Q: The target is a glutaredoxin domain-containing protein from Bacteroidota, possibly a single domain of it, and the binder is a nanobody.

Target sequence: MAESNKLKIFGTGWCPKSAILANHLQAEWIDFEFLNVETDAQAEQTVRNLYQGELKFPTVMFEEKHLKNPTILELNKFLKENNIDE

Starting nanobody: EVQLLESGGGEVQPGGSLRLSCAASGFTYRIISMSWYRQAPGKQREWVSVIKPDGGTQYAESVKGRFTISRDNAKNTLYLQMSSLRAEDTAVYYCTSFTYAGPSSSTLRLYWGQGTLVTVKP

Co-folded model of the target and the binder:
Amino acid sequence: MAESNKLKIFGTGWCPKSAILANHLQAEWIDFEFLNVETDAQAEQTVRNLYQGELKFPTVMFEEKHLKNPTILELNKFLKENNIDE
Amino acid sequence: EVQLLESGGGEVQPGGSLRLSCAASGFTYRIISMSWYRQAPGKQREWVSVIKPDGGTQYAESVKGRFTISRDNAKNTLYLQMSSLRAEDTAVYYCTSFTYAGPSSSTLRLYWGQGTLVTVKP
Repeated sequence: MAESNKLKIFGTGWCPKSAILANHLQAEWIDFEFLNVETDAQAEQTVRNLYQGELKFPTVMFEEKHLKNPTILELNKFLKENNIDE
Repeated sequence: EVQLLESGGGEVQPGGSLRLSCAASGFTYRIISMSWYRQAPGKQREWVSVIKPDGGTQYAESVKGRFTISRDNAKNTLYLQMSSLRAEDTAVYYCTSFTYAGPSSSTLRLYWGQGTLVTVKP
């Protein structure tokens, strides 16, 4: 987990909400990493640290900022506010 | 590289049946799950069904009891058996997969097929 500057989605491989966010970023040519909270213990712990021990996903993270289960509109606003182009 | 190729779409009468197929190839890393999505004209893409590696299945409420998802692991092929088709089922149907993005199971990669058109005639 050395890529601290990269946009991350924390989610699962069968959650439709996780897939919708990933598809949107791929369609916009935005670089990101999809972390599997079911098999990645560090990803799981990162999410639990955000939510007082609860595992809530999908979660989008950039640097020290995060969004819980955002809509596409909320995701786009987050991308713009953080100057994540394209 | 993973490639997903859908087939089996076409025109059918209301109440009819179709079987969609999705041939998966180019796997370097294990597939975690496979799903069907669909997109009707002028609407957003919606989830239809998913099958997990252990065989567990889930369906959108609008298709429960009418659609059956299955997978032939020997052929690396995903199927969607559709019955009791209605006009509202008219859409382009997409096969998707999540796979591991590398040799570890830490990250995943999402893939989409090109889609196959299903038209249910009035």

Where on the target is the site?

A: It spans a loop carrying G13 and W14, a helical face with P16, A19, A22, N23 and Q26, and a strand from E33 to N36. All structures and outcomes here are computed predictions, judged at the interface, and none is measured. Numbering runs sequentially along each chain, without an antibody scheme.

Q: What do S105Y and S106G do in the nanobody's CDR3?

A: S105 makes a backbone hydrogen bond to target T39, while S106 pairs backbones with target N36 and touches D40. The variant ranks far worse, with no reliable pose. Added bulk beside a flexible glycine may unsettle the loop.

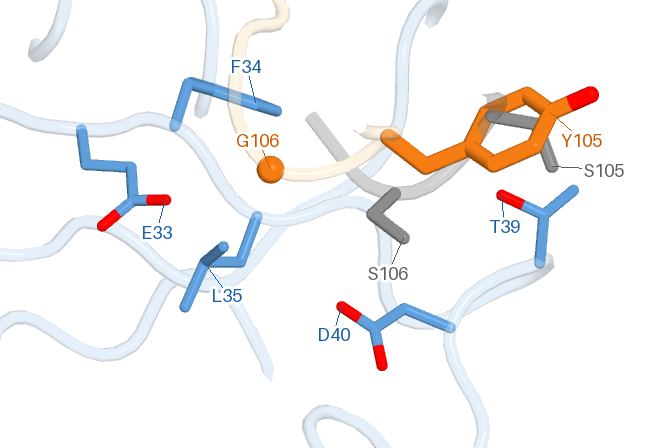
S105Y and S106G laid onto the baseline pose near target E33, F34, L35, T39 and D40, with old side chains gray, new ones orange and target residues blue. Here and below, any dashes link polar atoms that lie close in one sampled model; a bond that most other predictions lack is treated as absent in the text.

Q: And T99V with S105G?

A: In CDR3, T99 has no steady target contact, and S105 bonds to target T39. Predicted affinity decreases, and the binder's placement is uncertain. Either change could alter the loop's shape.

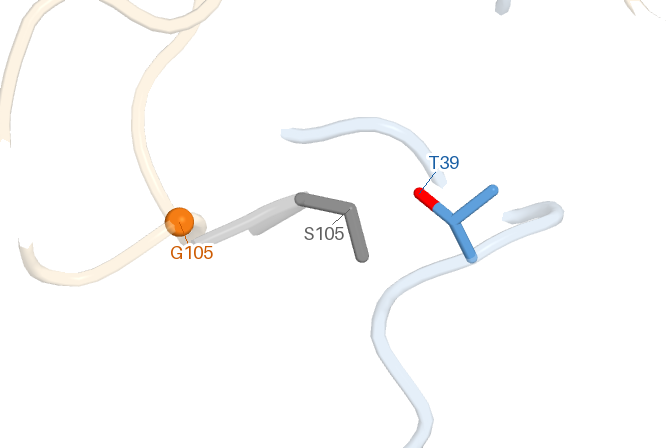
S105G beside target T39.

Q: What about S33Q and F98D?

A: S33 in CDR1 hydrogen-bonds to the backbone of target G13, and F98 in CDR3 rests against target G13, A19 and F34. Predicted binding is greatly reduced, with no dependable pose. Aspartate probably suits that nonpolar patch poorly, and glutamine may be too long to replace serine.

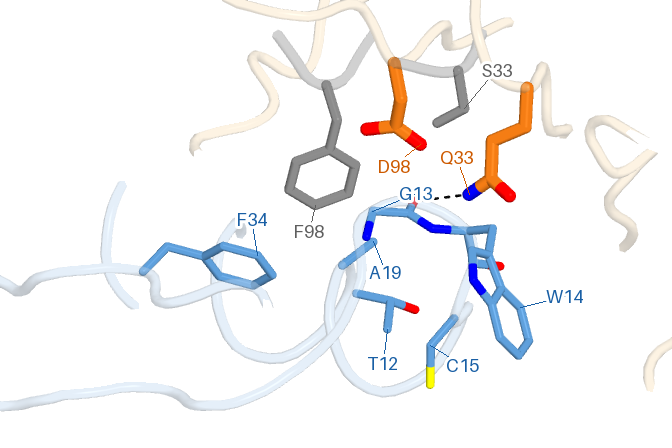
F98D and S33Q near target G13, W14, A19 and F34.

Q: How does I32W with L108Q fare?

A: I32 in CDR1 has no consistent partner. L108 in CDR3 pairs backbones with target F34 and lies against F34 and N36. The variant is predicted to bind much more weakly and cannot be placed reliably. Tryptophan's bulk or glutamine's polarity could be responsible.

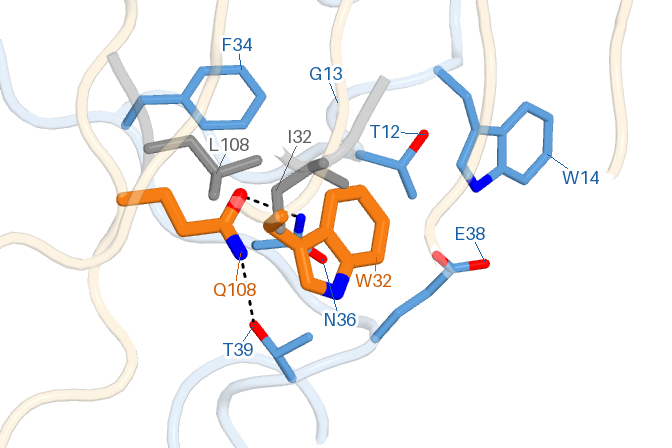
L108Q and I32W near target G13, W14, F34 and N36.

Q: What happens with F98N and S105L?

A: F98 covers target G13, A19 and F34, and S105 bonds to target T39. Predicted affinity decreases sharply, leaving the pose unresolved. Losing the aromatic ring is a plausible cause, though S105L may contribute.

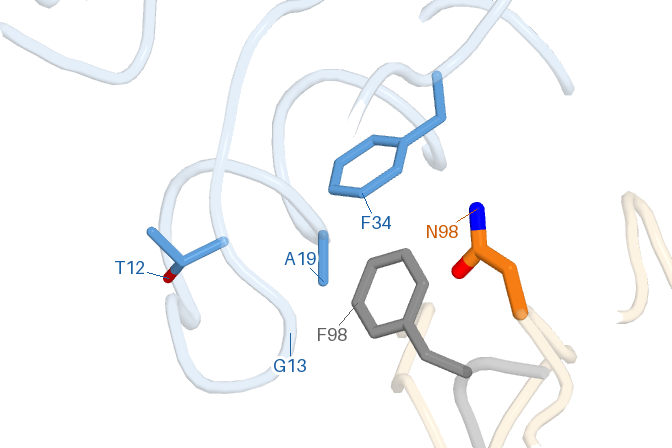
F98N with target T12, G13, A19 and F34.

Q: And L108I with R109L?

A: L108 sits on target F34 and N36, while its neighbor R109 has no steady contact. Predicted binding is essentially unchanged, so the baseline stays. Isoleucine, similarly hydrophobic, keeps leucine's contacts, and L109 finds none. Elsewhere, new packing against target G13 and W14 may offset lost hydrogen bonds to T39 and N36 and a lost contact with N23.

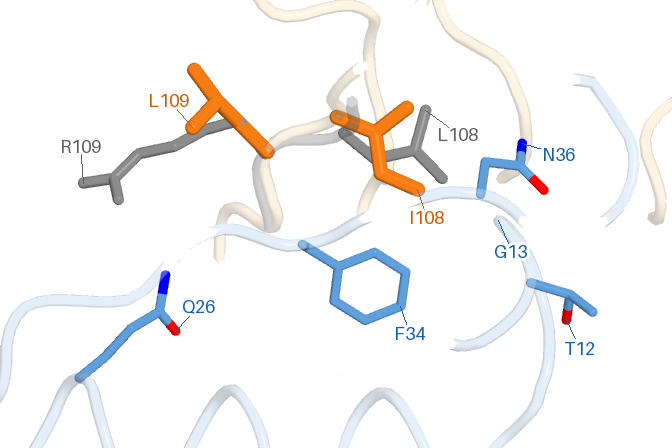
L108I and R109L near target Q26, F34 and N36.

Q: What do S106N and L110S do?

A: S106 meets target N36 and D40. L110 in CDR3 lies along target A19, A22 and N23, with a backbone hydrogen bond to Q26. This variant ranks far worse and has no trustworthy pose. Serine may be too small and polar to cover the helix, although S106N could also matter.

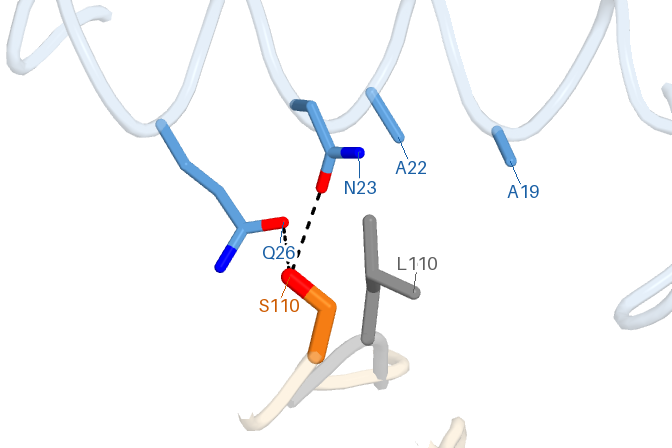
L110S with target A19, A22, N23 and Q26.

Q: How about F98L with L108I?

A: Both old residues touch target F34, and F98 also reaches target G13 and A19. Predicted binding is much reduced, with no clear placement. Since L108I is tolerated alongside R109L, suspicion falls on F98L: leucine may not replace a broad, flat ring.

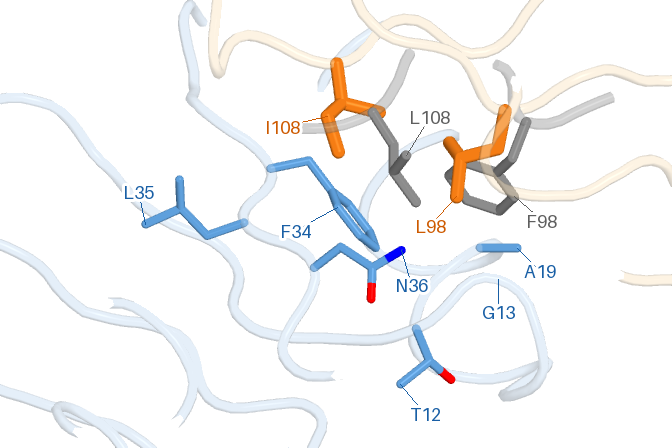
L108I and F98L near target G13, A19, F34 and N36.

Q: And T107V with L108M?

A: T107 in CDR3 leans on target E33 and L35, and L108 on target F34 and N36. The variant ranks about the same and is not kept. V107 only grazes the strand, while M108 retains leucine's contacts and adds target T12 and G13. The gain and loss may cancel.

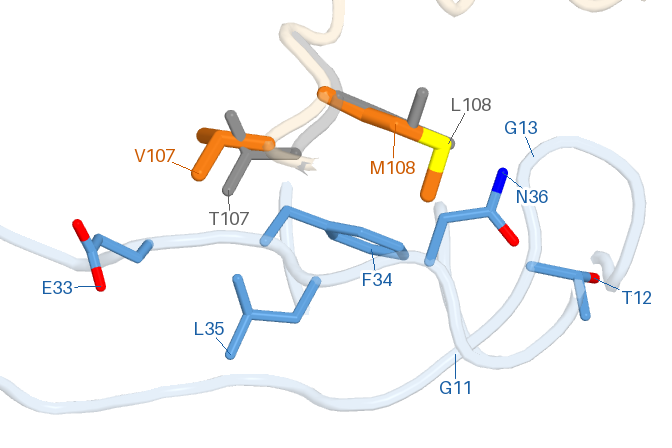
L108M and T107V near target T12, G13 and E33 through N36.

Q: What if L108M comes with S33D?

A: L108 lies on the target strand, and S33 bonds to target G13. Predicted affinity decreases, and the pose is uncertain. Methionine is tolerated in the previous variant, so a charge beside the target's backbone is the likelier problem.

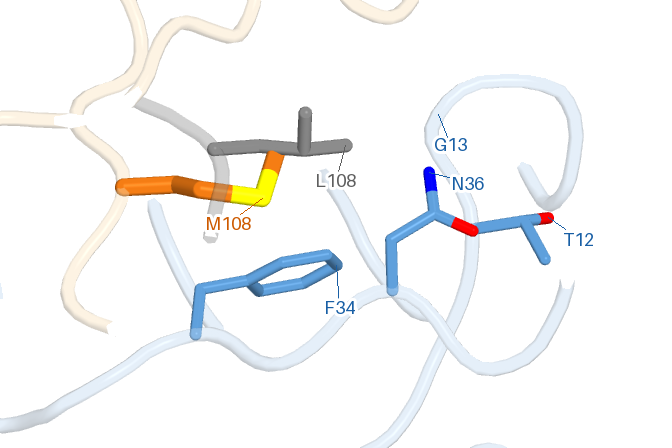
L108M with target T12, G13, F34 and N36.

Q: What about S106R and L108I?

A: S106 pairs backbones with target N36 and touches D40, while L108 pairs with target F34. The variant is predicted to bind much more tightly and becomes the baseline. The pose shifts: R106 takes over the backbone bond to target F34, lies against E33 and L35, and forms a salt bridge with E33. I108 now meets target F32 and F34.

Binder I32 gains target G13 and R109 gains target Q26, while S105 loses target T39 and T107 loses target E33. Arginine's long, positively charged side chain probably suits this acidic stretch, but isoleucine may help the new arrangement too.

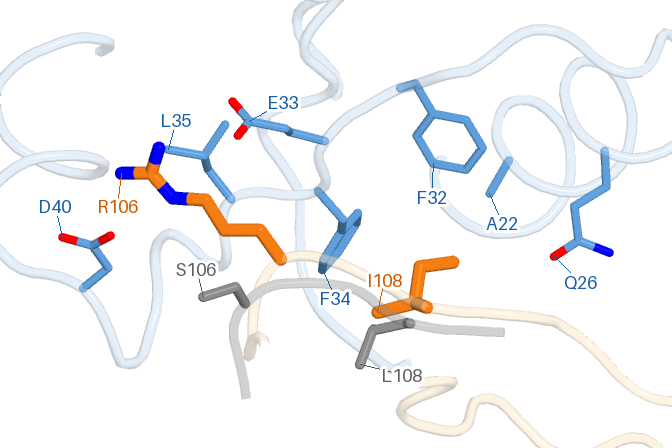
S106R and L108I, with the old binder laid onto the new pose, near target F32, E33, F34, L35 and D40.

Q: From that baseline, what do S33I and F98M do?

A: S33 bonds to target G13 and touches W14, and F98 still covers target G13, A19 and F34. Predicted affinity decreases steeply, with no reliable pose. Isoleucine lacks the hydroxyl and methionine the ring, and either loss could matter.

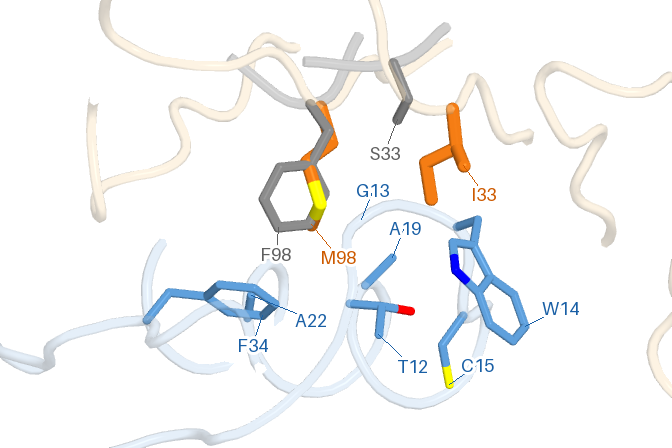
F98M and S33I near target G13, W14, A19 and F34.

Q: And Q58Y with T99V?

A: Q58 in CDR2 touches target W14, while T99 has no regular partner. The variant ranks far worse. Neither new residue holds a target contact, and R106 loses its packing and salt bridge with target E33 and its backbone bond to F34. That suggests an indirect disturbance of CDR3.

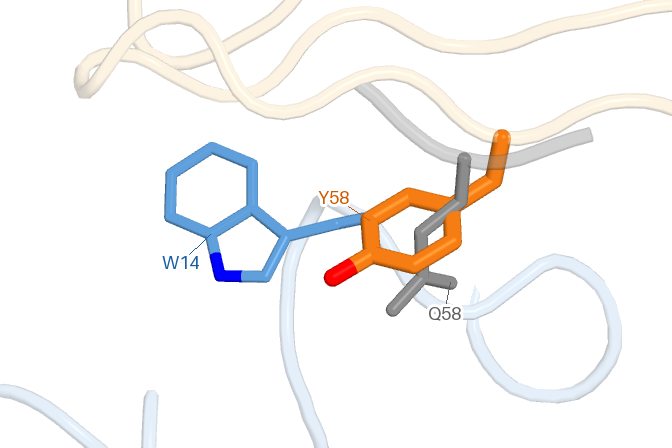
Q58Y beside target W14.

Q: How do P103S and S105G fare?

A: In CDR3, P103 makes no steady contact and S105 only brushes target F34. Predicted binding is greatly reduced, and no convincing pose emerges. Direct contacts don't explain this, but removing proline while adding glycine may loosen the loop.

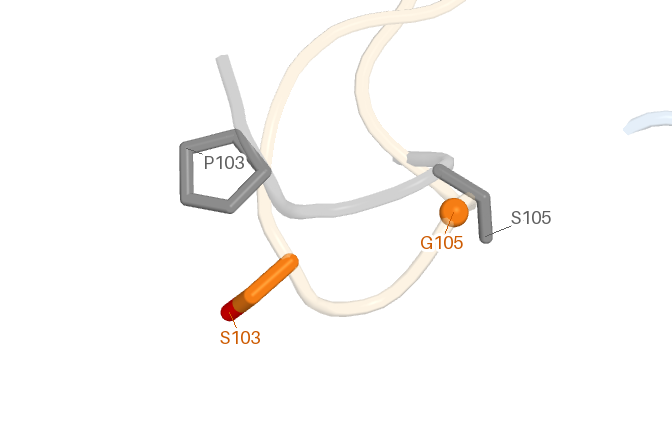
S105G and P103S, with no target residue close enough to draw.

Q: What about Q58Y with P103S?

A: Q58 rests on target W14, and P103 has no lasting contact. The variant is predicted to bind more weakly. Y58 keeps that contact, and S103 makes none. Binder K52 gains a salt bridge to target E38, but P53 loses target W14 and F98 loses target A19. The lost packing may outweigh the gain.

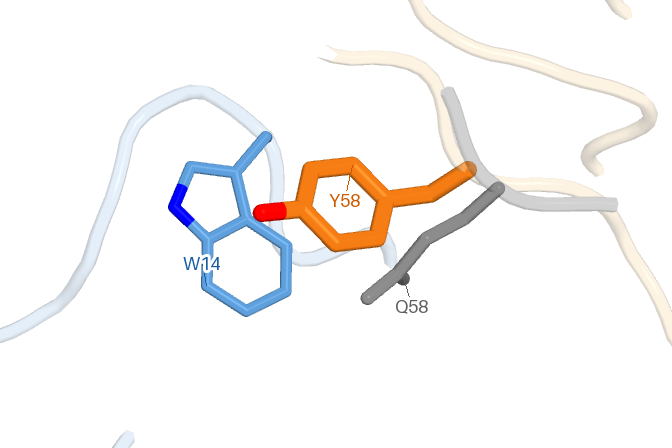
Q58Y with target W14.

Q: And I32T with P103S?

A: I32 sits against target G13, while P103 has no steady partner. Predicted affinity decreases greatly, and the placement is unclear. Threonine may weaken the nonpolar contact, or the loop may need its proline.

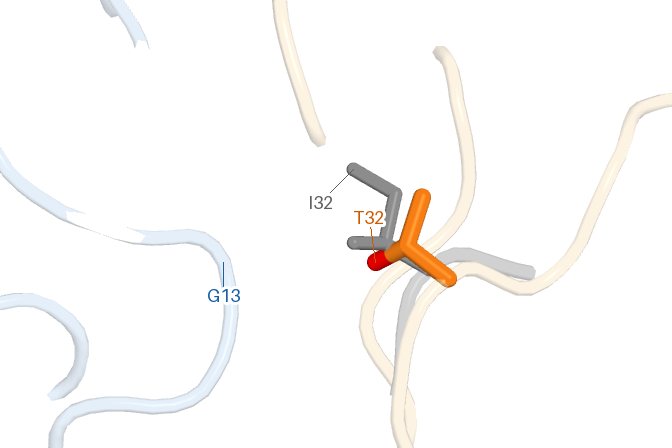
I32T laid onto the baseline pose beside target G13.

Q: What happens with S105G and T107R?

A: S105 skims target F34, and T107 has no steady contact in this pose. Predicted binding is improved, making this the baseline. G105 still only skims F34, and R107 sits near target K6, a like charge, so their own contacts don't explain the gain. R106 now forms salt bridges with both target E33 and D40, which may reflect a better-seated loop.

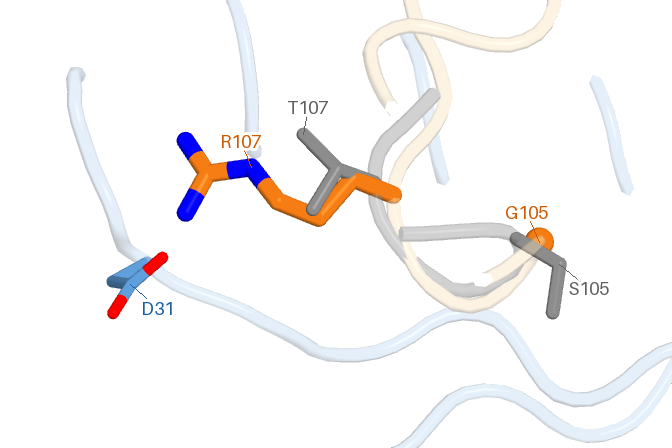
T107R and S105G with target D31.

Q: What do R106G and I108L do?

A: R106 holds those salt bridges, pairs backbones with target F34 and touches L35. I108 lies on target F32 and F34. The variant ranks far worse, without a dependable pose. Losing arginine's charge and packing is the likelier cause, though I108L is not tested separately.

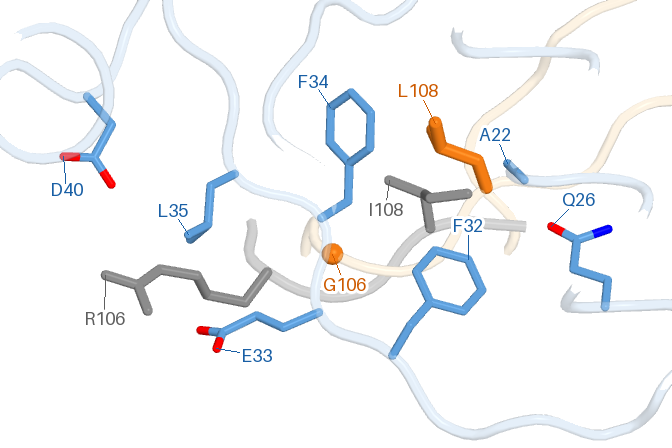
R106G and I108L near target F32, E33, F34, L35 and D40.

Q: Which design ranks best overall?

A: The one carrying S105G, S106R, T107R and L108I. It is predicted to bind much more tightly than the start, with moderate confidence in the modelled interface.

Final sequence: EVQLLESGGGEVQPGGSLRLSCAASGFTYRIISMSWYRQAPGKQREWVSVIKPDGGTQYAESVKGRFTISRDNAKNTLYLQMSSLRAEDTAVYYCTSFTYAGPSGRRIRLYWGQGTLVTVKP

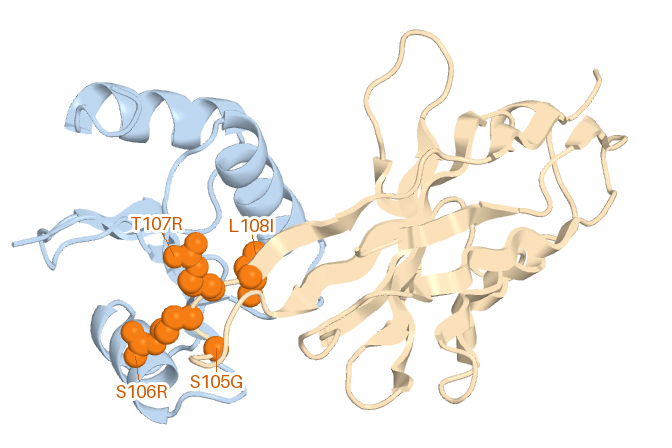
The final complex, with the target pale blue, the binder pale orange and side chains that differ from the start as orange spheres.

Q: What does this target want from a binder?

A: The predictions favor a CDR3 that pairs backbones with target F34, with arginine at binder position 106 reaching target E33 and D40, and a hydrophobic residue at 108 against target F32 and F34. They also favor keeping the binder's aromatic F98 over target G13, A19 and F34, its small S33 bonded to target G13, and its nonpolar I32 nearby.

Binder L110 lies along the target helix, with framework W47 and W112 at target P16 and N23. Binder V50, K52, P53 and Q58 surround target W14. Of these, only L110 and Q58 are tested.

Variants that replace binder F98, S33 or P103, put glycine at 106 or tyrosine at 58, or make 32, 108 or 110 polar all rank worse. Those changes look best avoided, though each comes paired with another, so the blame on any one is an inference.